The target is an amidohydrolase family protein from Betaproteobacteria.

Target sequence: MRVNIVDVKESKGVLPLEKLKHLAQRVQPLGWHMEFLLHVDEFPDLDRAFDGFPDEVVLGHLGYMRAGKGIDAPGFRALLRLLAGGRCWVKLTGPYRISASALPYADVTPFAHALIAANPRRVLWGSDWPHVMVRSAMPNDGDLADLLADWIPDEKLREQALVANPARLYGFV

Starting minibinder: MTAEVYEDEDGLPSVLIPFRDGSIEVTAPRGDADRLLALIDDAVAAGDLDAVLETIEDEFRRIERRR

A model of the two together, with the target as the first chain:
């Protein structure tokens, strides 16, 4: 299940977190989890906002930071705390949705590095897990390989993000 | 406001459910997505988020019982 507040033209800043938290708690034993698309730079207390959520919540697109924001934004720092504490997962996806530049999306790289450093065991690579192809969201195979190597130079950490981490979240092991 | 089924960025059927400050997207097989859409239509039109969330929970429980 995905909650999307990014495409709202007129944001009131009200996310119905208490109602969503209740649902997430009730469906997590069924093997279902909740994913959020939100601009984390709009939520300076993001980690407190997610108090009481199951640890299996997923934040999409590297936290979907708006242009001109850096890794020091309070909401991104709150995401780093949430991730480091093992309280969420983060998808390292959609750099073309948040970048102000072209491939290799150099303005996105600092966010990717910070998220991986915060918790390499809870970052996810690609949007097609467990069985959906990423090619619909990615430039091409060569560009993907270069971007993956730029973000995660260590081969074992790359395999973790591609295989081991998704397997733990979706219950393959 | 009205809900609809669409294919998401990964080509999967998803129920797009608008609410005042955003949307909820529930990915499911086409038949389950079409059923969920039909069940929530009146609640979405009324802006009744509580009824929408309760219906989503009930459908997840029904799907799991079939496994």
């Amino acid at each position: 299940m995905r909650v999307n507040i990014v495409d709202v033209k007129e944001s009131k800043g009200v996310l119905p977190l208490e109602k969503l938290k209740h649902l997430a708690q009730r469906v997590q034993p069924l093997g279902w989890h909740m994913e959020f698309l939100l601009h984390v730079d709009e939520f300076p207390d993001l980690d407190r906002a997610f108090d009481g959520f199951p640890d299996e919540v997923v934040l999409g697109h590297l936290g979907y930071m708006r242009a001109g924001k850096g890794i020091d934004a309070p909401g991104f720092r709150a995401l780093l705390r949430l991730l480091a504490g093992g309280r969420c997962w983060v998808k390292l996806t959609g750099p073309y949705r948040i970048s102000a530049s072209a491939l290799p999306y150099a303005d996105v790289t600092p966010f990717a590095h910070a998220l991986i450093a915060a918790n390499p065991r809870r970052v996810l690579w690609g949007s097609d897990w467990p069985h959906v192809m990423v090619r619909s969201a990615m430039p091409n195979d060569g560009d993907l390989a270069d971007l993956l190597a730029d973000w995660i130079p260590d081969e074992k950490l790359r395999e973790q993000a591609l295989v081991a981490n998704p397997a733990r979240l979706y219950g393959f092991v | 406001m009205t809900a609809e089924v669409y294919e998401d960025e990964d080509g999967l059927p998803s129920v797009l459910i608008p609410f005042r400050d955003g949307s909820i997207e529930v990915t499911a097989p086409r038949g389950d997505a079409d059923r969920l859409l039909a069940l929530i239509d009146d609640a979405v039109a009324a802006g009744d988020l509580d009824a929408v969330l309760e219906t989503i929970e009930d459908e997840f429980r029904r799907i799991e019982r079939r496994r």

Every structure and every effect on binding described here comes from computation, not experiment.

How would you characterise the effect of p.Glu9Gln, p.Glu57Thr and p.Phe60Tyr on binding? Very unfavourable: predicted binding suffers badly. The mutant cannot be placed reliably on the target. In the starting design, the binder's second helix sets Glu57 against target Leu23 and Arg26, forming a salt bridge with the latter, and Phe60 against target Val27 and Trp32. Threonine cannot make that bridge, and tyrosine brings a hydroxyl to a greasy patch, so either may contribute. The binder's loop residue Glu9 had no steady contact.

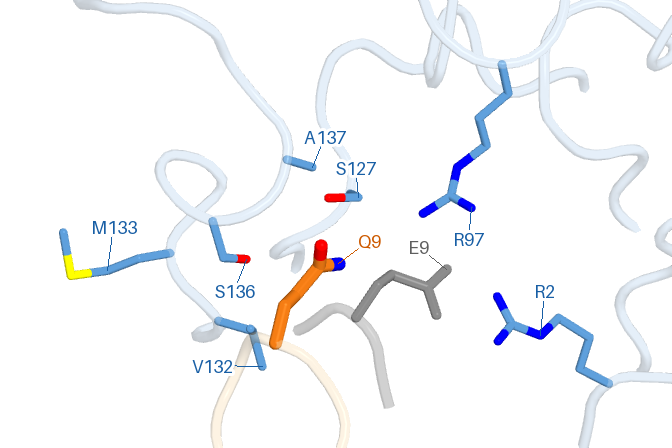
The p.Glu9Gln edit, overlaid on the earlier pose near target Arg2 and Ser127, with the old side chain gray, the new one orange and target residues blue. In every panel, a dashed line is a polar contact in that particular model; a bond that most other predictions lack is treated as absent in the text.

What is your best estimate for p.Ile24Met with p.Val26Tyr: is binding strengthened, weakened or preserved? Weakened, by this estimate. Both positions lie on the binder's third strand, where Ile24 rests against target Met1 and Val26 grazes it. The mutant's placement is uncertain, but compact, branched side chains may suit this strand better than longer ones.

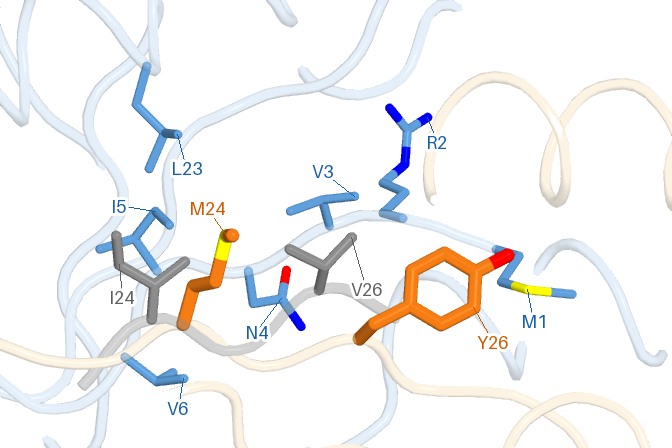
The p.Ile24Met and p.Val26Tyr edits near target Met1, Arg2 and Val3.

Does the mutant with p.Leu12Tyr and p.Glu57Phe bind less or more avidly than the working design? Far less avidly, the prediction says, and no dependable pose emerges. Binder Leu12, on the second strand, had no steady contact. Suspicion therefore falls on position 57, where phenylalanine could cover target Leu23 but cannot pair with the charge of target Arg26.

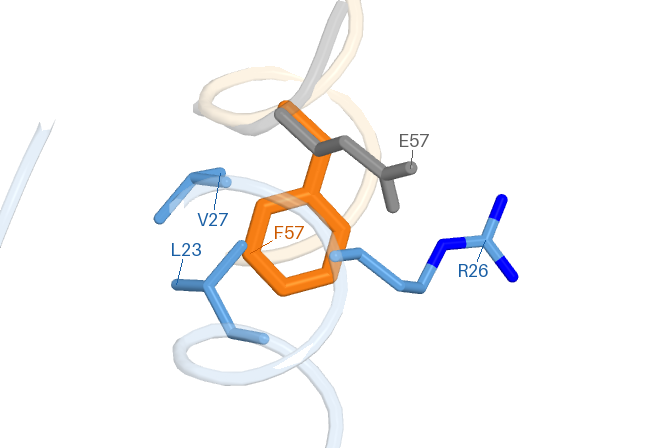
The p.Glu57Phe edit, overlaid on the earlier pose beside target Leu23, Arg26 and Val27.

Before p.Asp21Gly, p.Phe60Leu and p.Arg61His go on the order sheet, do they hurt binding? No, they are predicted to help. In a binder loop, Asp21 simply leaned on target Val14, whereas flexible Gly21 makes a backbone-to-backbone hydrogen bond with it. Leu60 keeps the contacts with target Val27 and Trp32. Arg61 held a positive charge near target Arg26, while His61 hydrogen-bonds to that residue's backbone and meets target Leu30. Added hydrogen bonds and relieved repulsion could both matter. All three edits enter the working design.

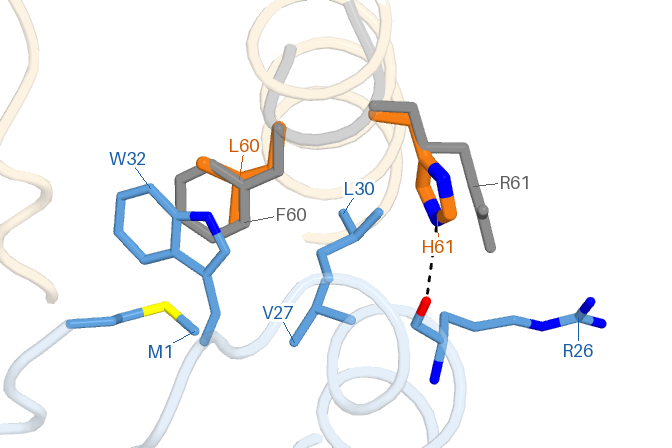
The p.Phe60Leu and p.Arg61His edits among target Arg26, Val27, Leu30 and Trp32.

Do p.Tyr6His, p.Glu9Gln and p.Leu49Ile make the binder hold more tightly? No, much less tightly in the model, which cannot settle on a pose. Binder Tyr6, on the first strand, had no steady contact, and Glu9 only brushed target His131. Leu49, on the second helix, lay against target Pro16 and Lys19; isoleucine branches closer to the backbone and may fit there poorly.

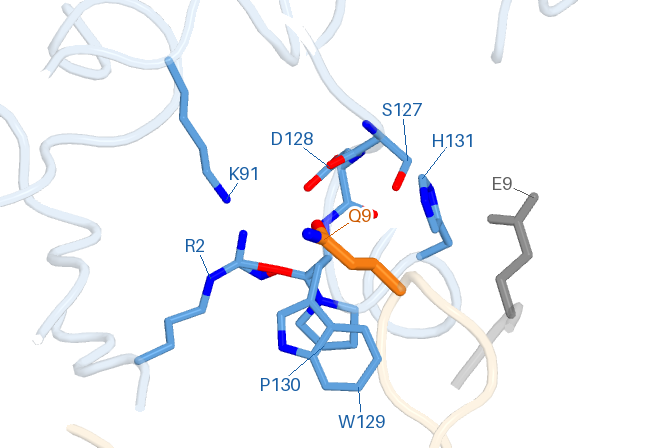
The p.Glu9Gln edit, overlaid on the earlier pose near target Arg2, Pro130 and His131.

How do p.Gly22Thr, p.Glu25Arg and p.Glu64Ile affect binding? Very unfavourably: predicted binding drops steeply, with no trustworthy pose. Binder Glu25 pairs its backbone with target Arg2 and lies along its side chain, so arginine here would bring like charges together. Threonine may also crowd the space where Gly22 skims target Asn4, Ile5 and Val8. Isoleucine cannot keep the side-chain hydrogen bond from binder Glu64 to target Trp32.

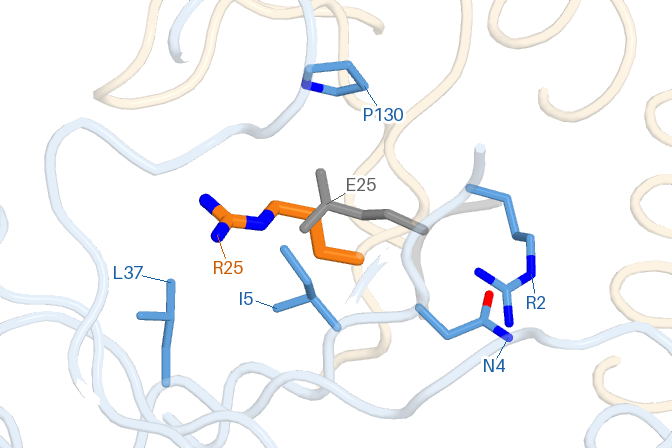
The p.Glu25Arg edit near target Arg2 and Asn4.

Would you expect p.Tyr6Glu, p.Thr27Ile and p.Leu60Met to strengthen, weaken or preserve binding? They weaken it, by this estimate. Binder position 6 still has no steady contact, position 27 still only grazes target Trp32, and Met60 meets target Val27 and Trp32 as leucine did. The losses appear elsewhere, including the hydrogen bond from binder His61 to target Arg26, so the edited residues' own contacts do not explain the result.

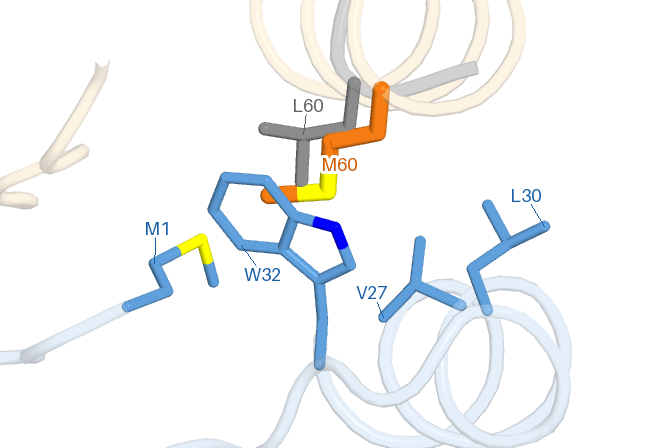
The p.Leu60Met edit beside target Val27, Leu30 and Trp32.

Is binding less or more avid with p.Phe19Val and p.Ile24Val? Far less avid, as computed, and the mutant's position is unresolved. Binder Phe19, on the second strand, lay against target Pro16, and Ile24 against target Met1. Both edits shorten a hydrophobic side chain, which may leave these partners out of reach.

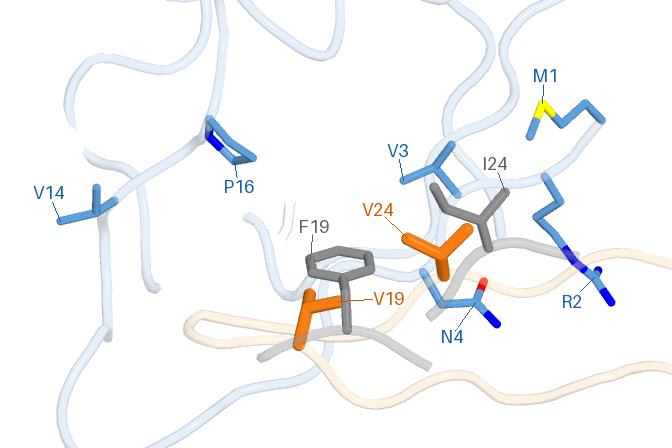
The p.Phe19Val and p.Ile24Val edits near target Met1, Val14 and Pro16.

Would ordering p.Ile24Gln with p.Leu53Met cost any binding? Yes, predicted binding suffers greatly, and no convincing pose remains. Glutamine puts a polar amide where binder Ile24 met hydrophobic target Met1. On the second helix, methionine replaces the Leu53 that rested against target Lys19, perhaps with a looser fit.

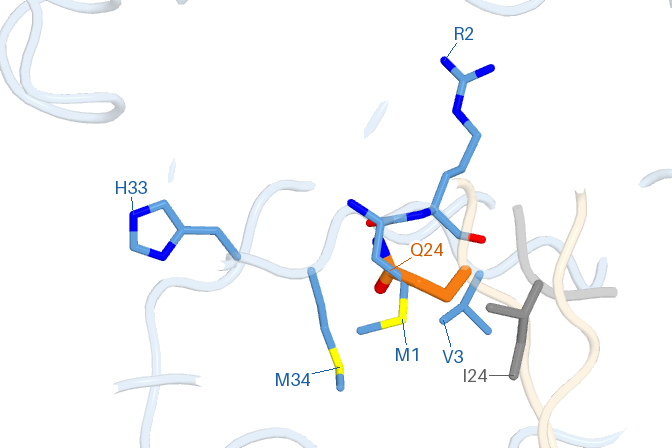
The p.Ile24Gln edit, overlaid on the earlier pose near target Met1, Arg2 and Val3.

Does the mutant carrying p.Glu9Leu, p.Glu25Gln and p.Leu49Phe bind more tightly than the working design? No, it is expected to bind far less tightly, and its pose is doubtful. The first two edits remove negative charges, one beside target Arg2. The third puts a bulky ring where binder Leu49 fitted against target Pro16 and Lys19. Either charge or crowding could be responsible.

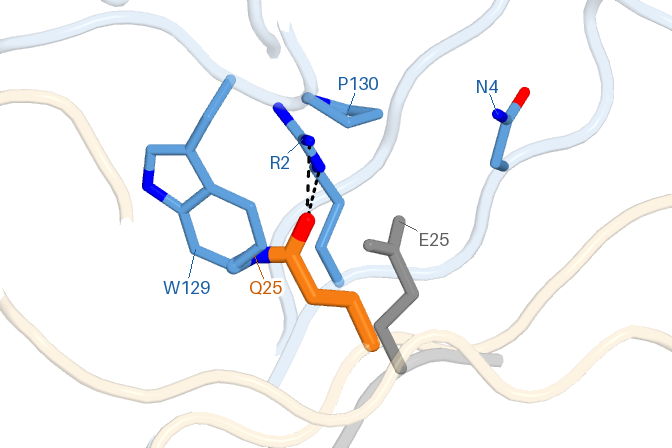
The p.Glu25Gln edit near target Arg2, Asn4 and Pro130.

What effect do p.Asp8Trp, p.Gly21Ile and p.His61Tyr have? An unfavourable one: modelled binding suffers. Binder Trp8 reaches target His131 where aspartate had no steady partner, and Tyr61 keeps histidine's contacts. Ile21 touches target Leu15 and Pro16 but gives up glycine's backbone hydrogen bond to target Val14. That bond may be worth more than the added hydrophobic contact.

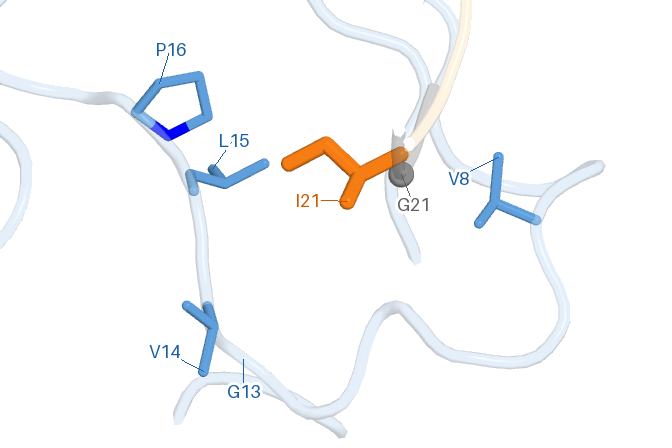
The p.Gly21Ile edit beside target Val14, Leu15 and Pro16.

By your estimate, do p.Phe19Tyr, p.Asp58Arg and p.Glu64Ala strengthen, weaken or preserve binding? They strengthen it, by the computed estimate. Binder Tyr19 keeps the ring against target Pro16, also touches target Val14, and hydrogen-bonds to the Val14 backbone, a plausible use of its new hydroxyl. Position 58 has no steady contact before or after. Ala64 retains target Leu30 but loses Trp32, so that hydrogen bond seems dispensable. Binder Glu9 also gains a salt bridge with target Arg2. The three edits are carried forward, with the credit undivided.

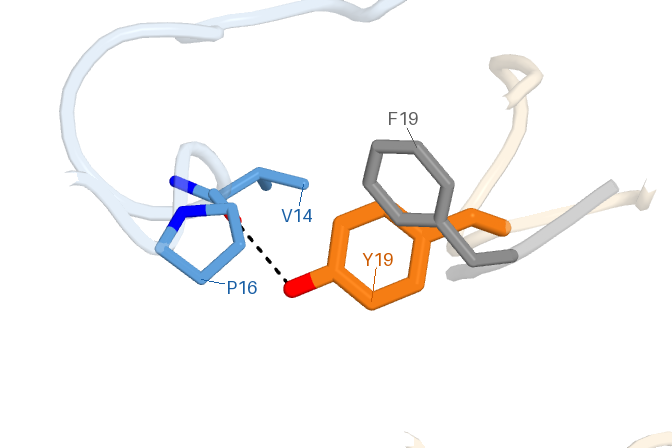
The p.Phe19Tyr edit beside target Val14 and Pro16.

Do p.Glu9Arg, p.Ile24Leu and p.Glu25Leu give less or more avid binding? Much less avid, according to the prediction, with no reliable placement. In the working design, binder Glu9 and Glu25 both form salt bridges with target Arg2, and neither replacement can. Leucine also changes the shape offered to target Met1. Relieving Glu9's like-charge approach to target Asp128 apparently cannot compensate.

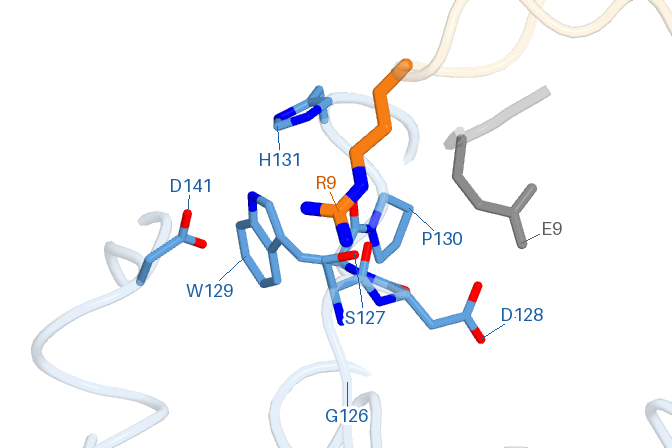
The p.Glu9Arg edit, overlaid on the earlier pose near target Asp128, Pro130 and His131.

Before ordering p.Arg20Glu, p.Leu53Tyr and p.Leu60Met, should we expect harm to binding? Yes, predicted binding suffers heavily. Binder Arg20, in a loop, leaned on target Val14, which glutamate hardly reaches. Yet Tyr53 adds target Leu20 and Leu23 to its Lys19 contact, and Met60 adds target Met1. The contacts explain little here, and touching more residues need not mean fitting better.

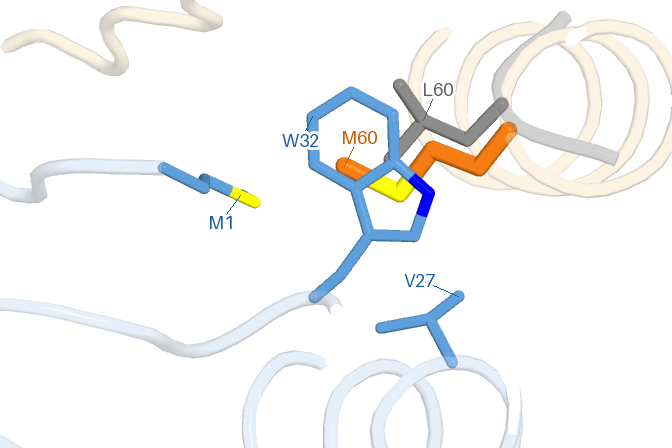
The p.Leu60Met edit among target Met1, Val27 and Trp32.

Is the mutant with p.Leu12His and p.Ala33Arg a tighter binder? No, far less tight in the model, and its pose is uncertain. Neither binder Leu12 nor Ala33, on the first helix, had a steady target contact, so the interface offers no explanation. An effect on the binder's own fold is possible.

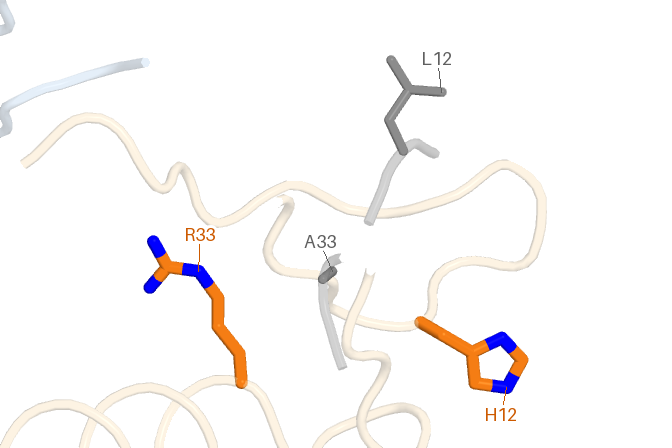
The p.Leu12His and p.Ala33Arg edits, overlaid on the earlier pose, with no target residue close enough to draw.

How would you describe the effect of p.Tyr19Ile, p.Asp50Trp and p.Leu60Met? Strongly unfavourable: computed binding falls sharply, and the pose shifts. Binder Ile19 loses all of tyrosine's contacts with target Val14 and Pro16. On the second helix, Trp50 touches target Lys19 but cannot form aspartate's salt bridge. Met60 keeps leucine's partners, so the two lost anchors are the likelier causes.

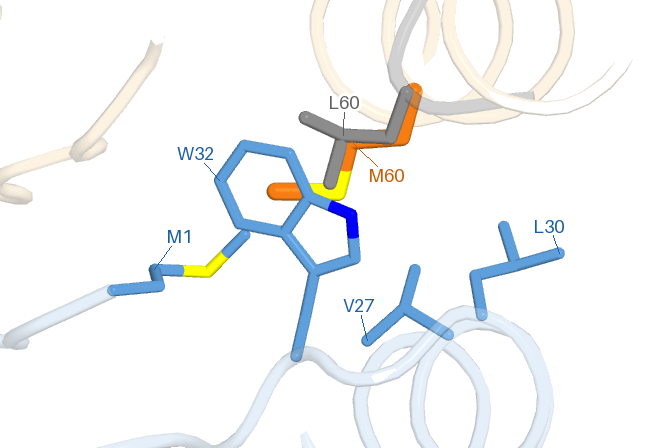
The p.Leu60Met edit near target Met1, Val27, Leu30 and Trp32.

What would you estimate for p.Glu9Ser, p.Asp10Ser and p.Val26Phe: stronger, weaker or preserved binding? Much weaker, by this estimate, with no credible pose. The serines remove two binder charges near target Asp128, but also Glu9's bridge to target Arg2. Phenylalanine, like tyrosine earlier, may be too large for binder position 26 beside target Met1.

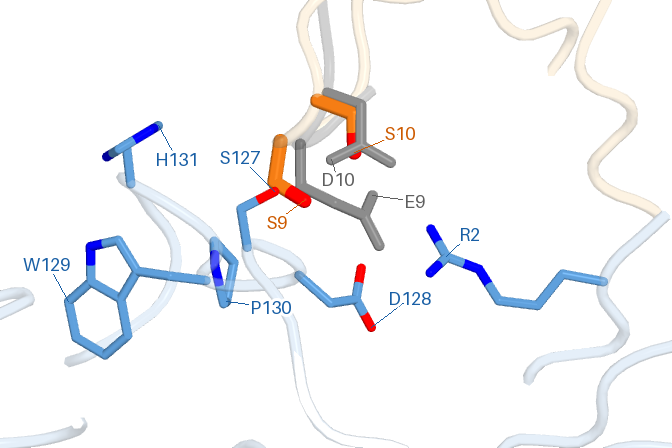
The p.Glu9Ser and p.Asp10Ser edits, overlaid on the earlier pose near target Arg2 and Asp128.

Does the p.Tyr6Leu, p.Ile56Glu and p.Glu57His mutant bind less or more avidly? Far less avidly, as modelled. It adopts a different pose, in which none of the new residues has a steady contact. Binder Tyr6 had come to hydrogen-bond with target Arg2, Ile56 brushed target Met1 and Leu23, and Glu57 bridged to target Arg26. Losing that bridge and placing a charge beside hydrophobic residues could each dislodge the helix.

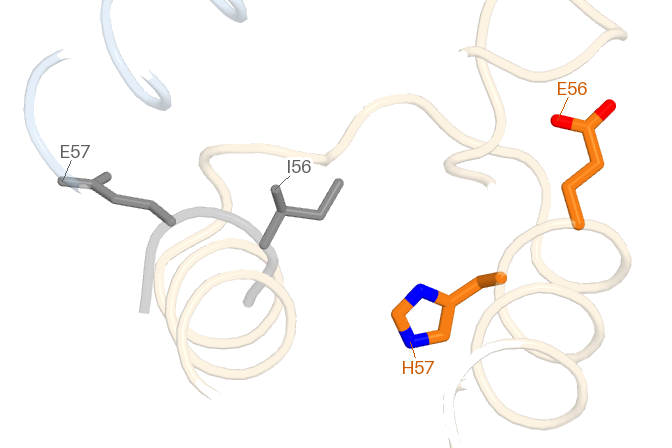
The p.Ile56Glu and p.Glu57His edits, with the old binder overlaid on the new pose and no target residue close enough to draw.

If p.Leu12His and p.Thr27Pro go on the order sheet, is binding hurt? No, they are expected to help. Binder position 12 stays without a steady contact, while Pro27 settles against target Trp32, which threonine only grazed. Proline rings often stack well on aromatics, making this the likelier contributor, though it is not tested alone. Binder His61 regains its hydrogen bond to target Arg26, while Glu9 loses its bridge to target Arg2. Both edits are kept.

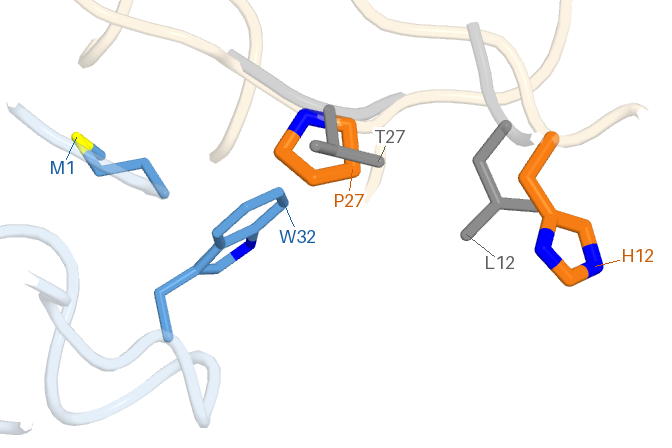
The p.Thr27Pro and p.Leu12His edits, shown with target Met1 and Trp32.

This mutant is the best overall, with a confidently modelled interface and far better predicted binding than the start. It carries p.Leu12His, p.Phe19Tyr, p.Asp21Gly, p.Thr27Pro, p.Asp58Arg, p.Phe60Leu, p.Arg61His and p.Glu64Ala.

Final sequence: MTAEVYEDEDGHPSVLIPYRGGSIEVPAPRGDADRLLALIDDAVAAGDLDAVLETIERELHRIARRR

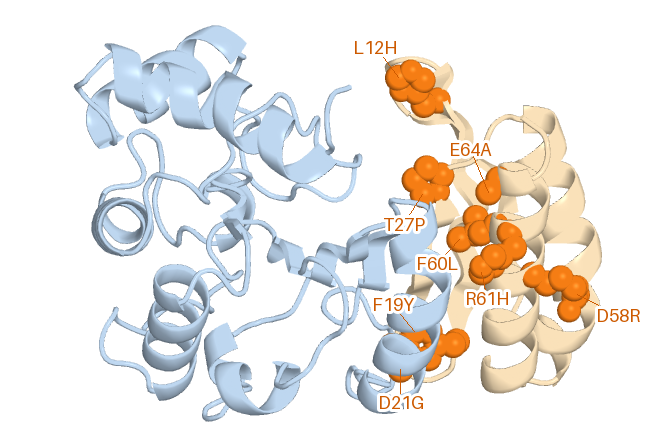
The whole final complex, with the target pale blue, the binder pale orange and side chains that differ from the start as orange spheres.

The predictions favour a binder that grips with both a strand and a helix. Binder Ser23 and Glu25 pair backbones with target Asn4 and Arg2, while Gly21 and the aromatic Tyr19 hydrogen-bond to the backbone of target Val14. Acidic side chains at binder positions 25, 50 and 57 meet target Arg2, Lys19 and Arg26. Leucines at binder positions 49, 53 and 60 cover target Pro16, Lys19, Val27 and Trp32, with Val26 and Pro27 also against Trp32. Near target Arg26 and Leu30, the favoured binder residues are the largely uncharged His61 and small Ala64.

Because edits come in groups, the cautions are inferences. The predictions argue against removing those acids, putting positive charge beside the target's arginines, or replacing binder Ile24. They also disfavour a small aliphatic residue at binder position 19, bulk at 21, aromatic rings at 26, 49 or 53, and methionine at 60.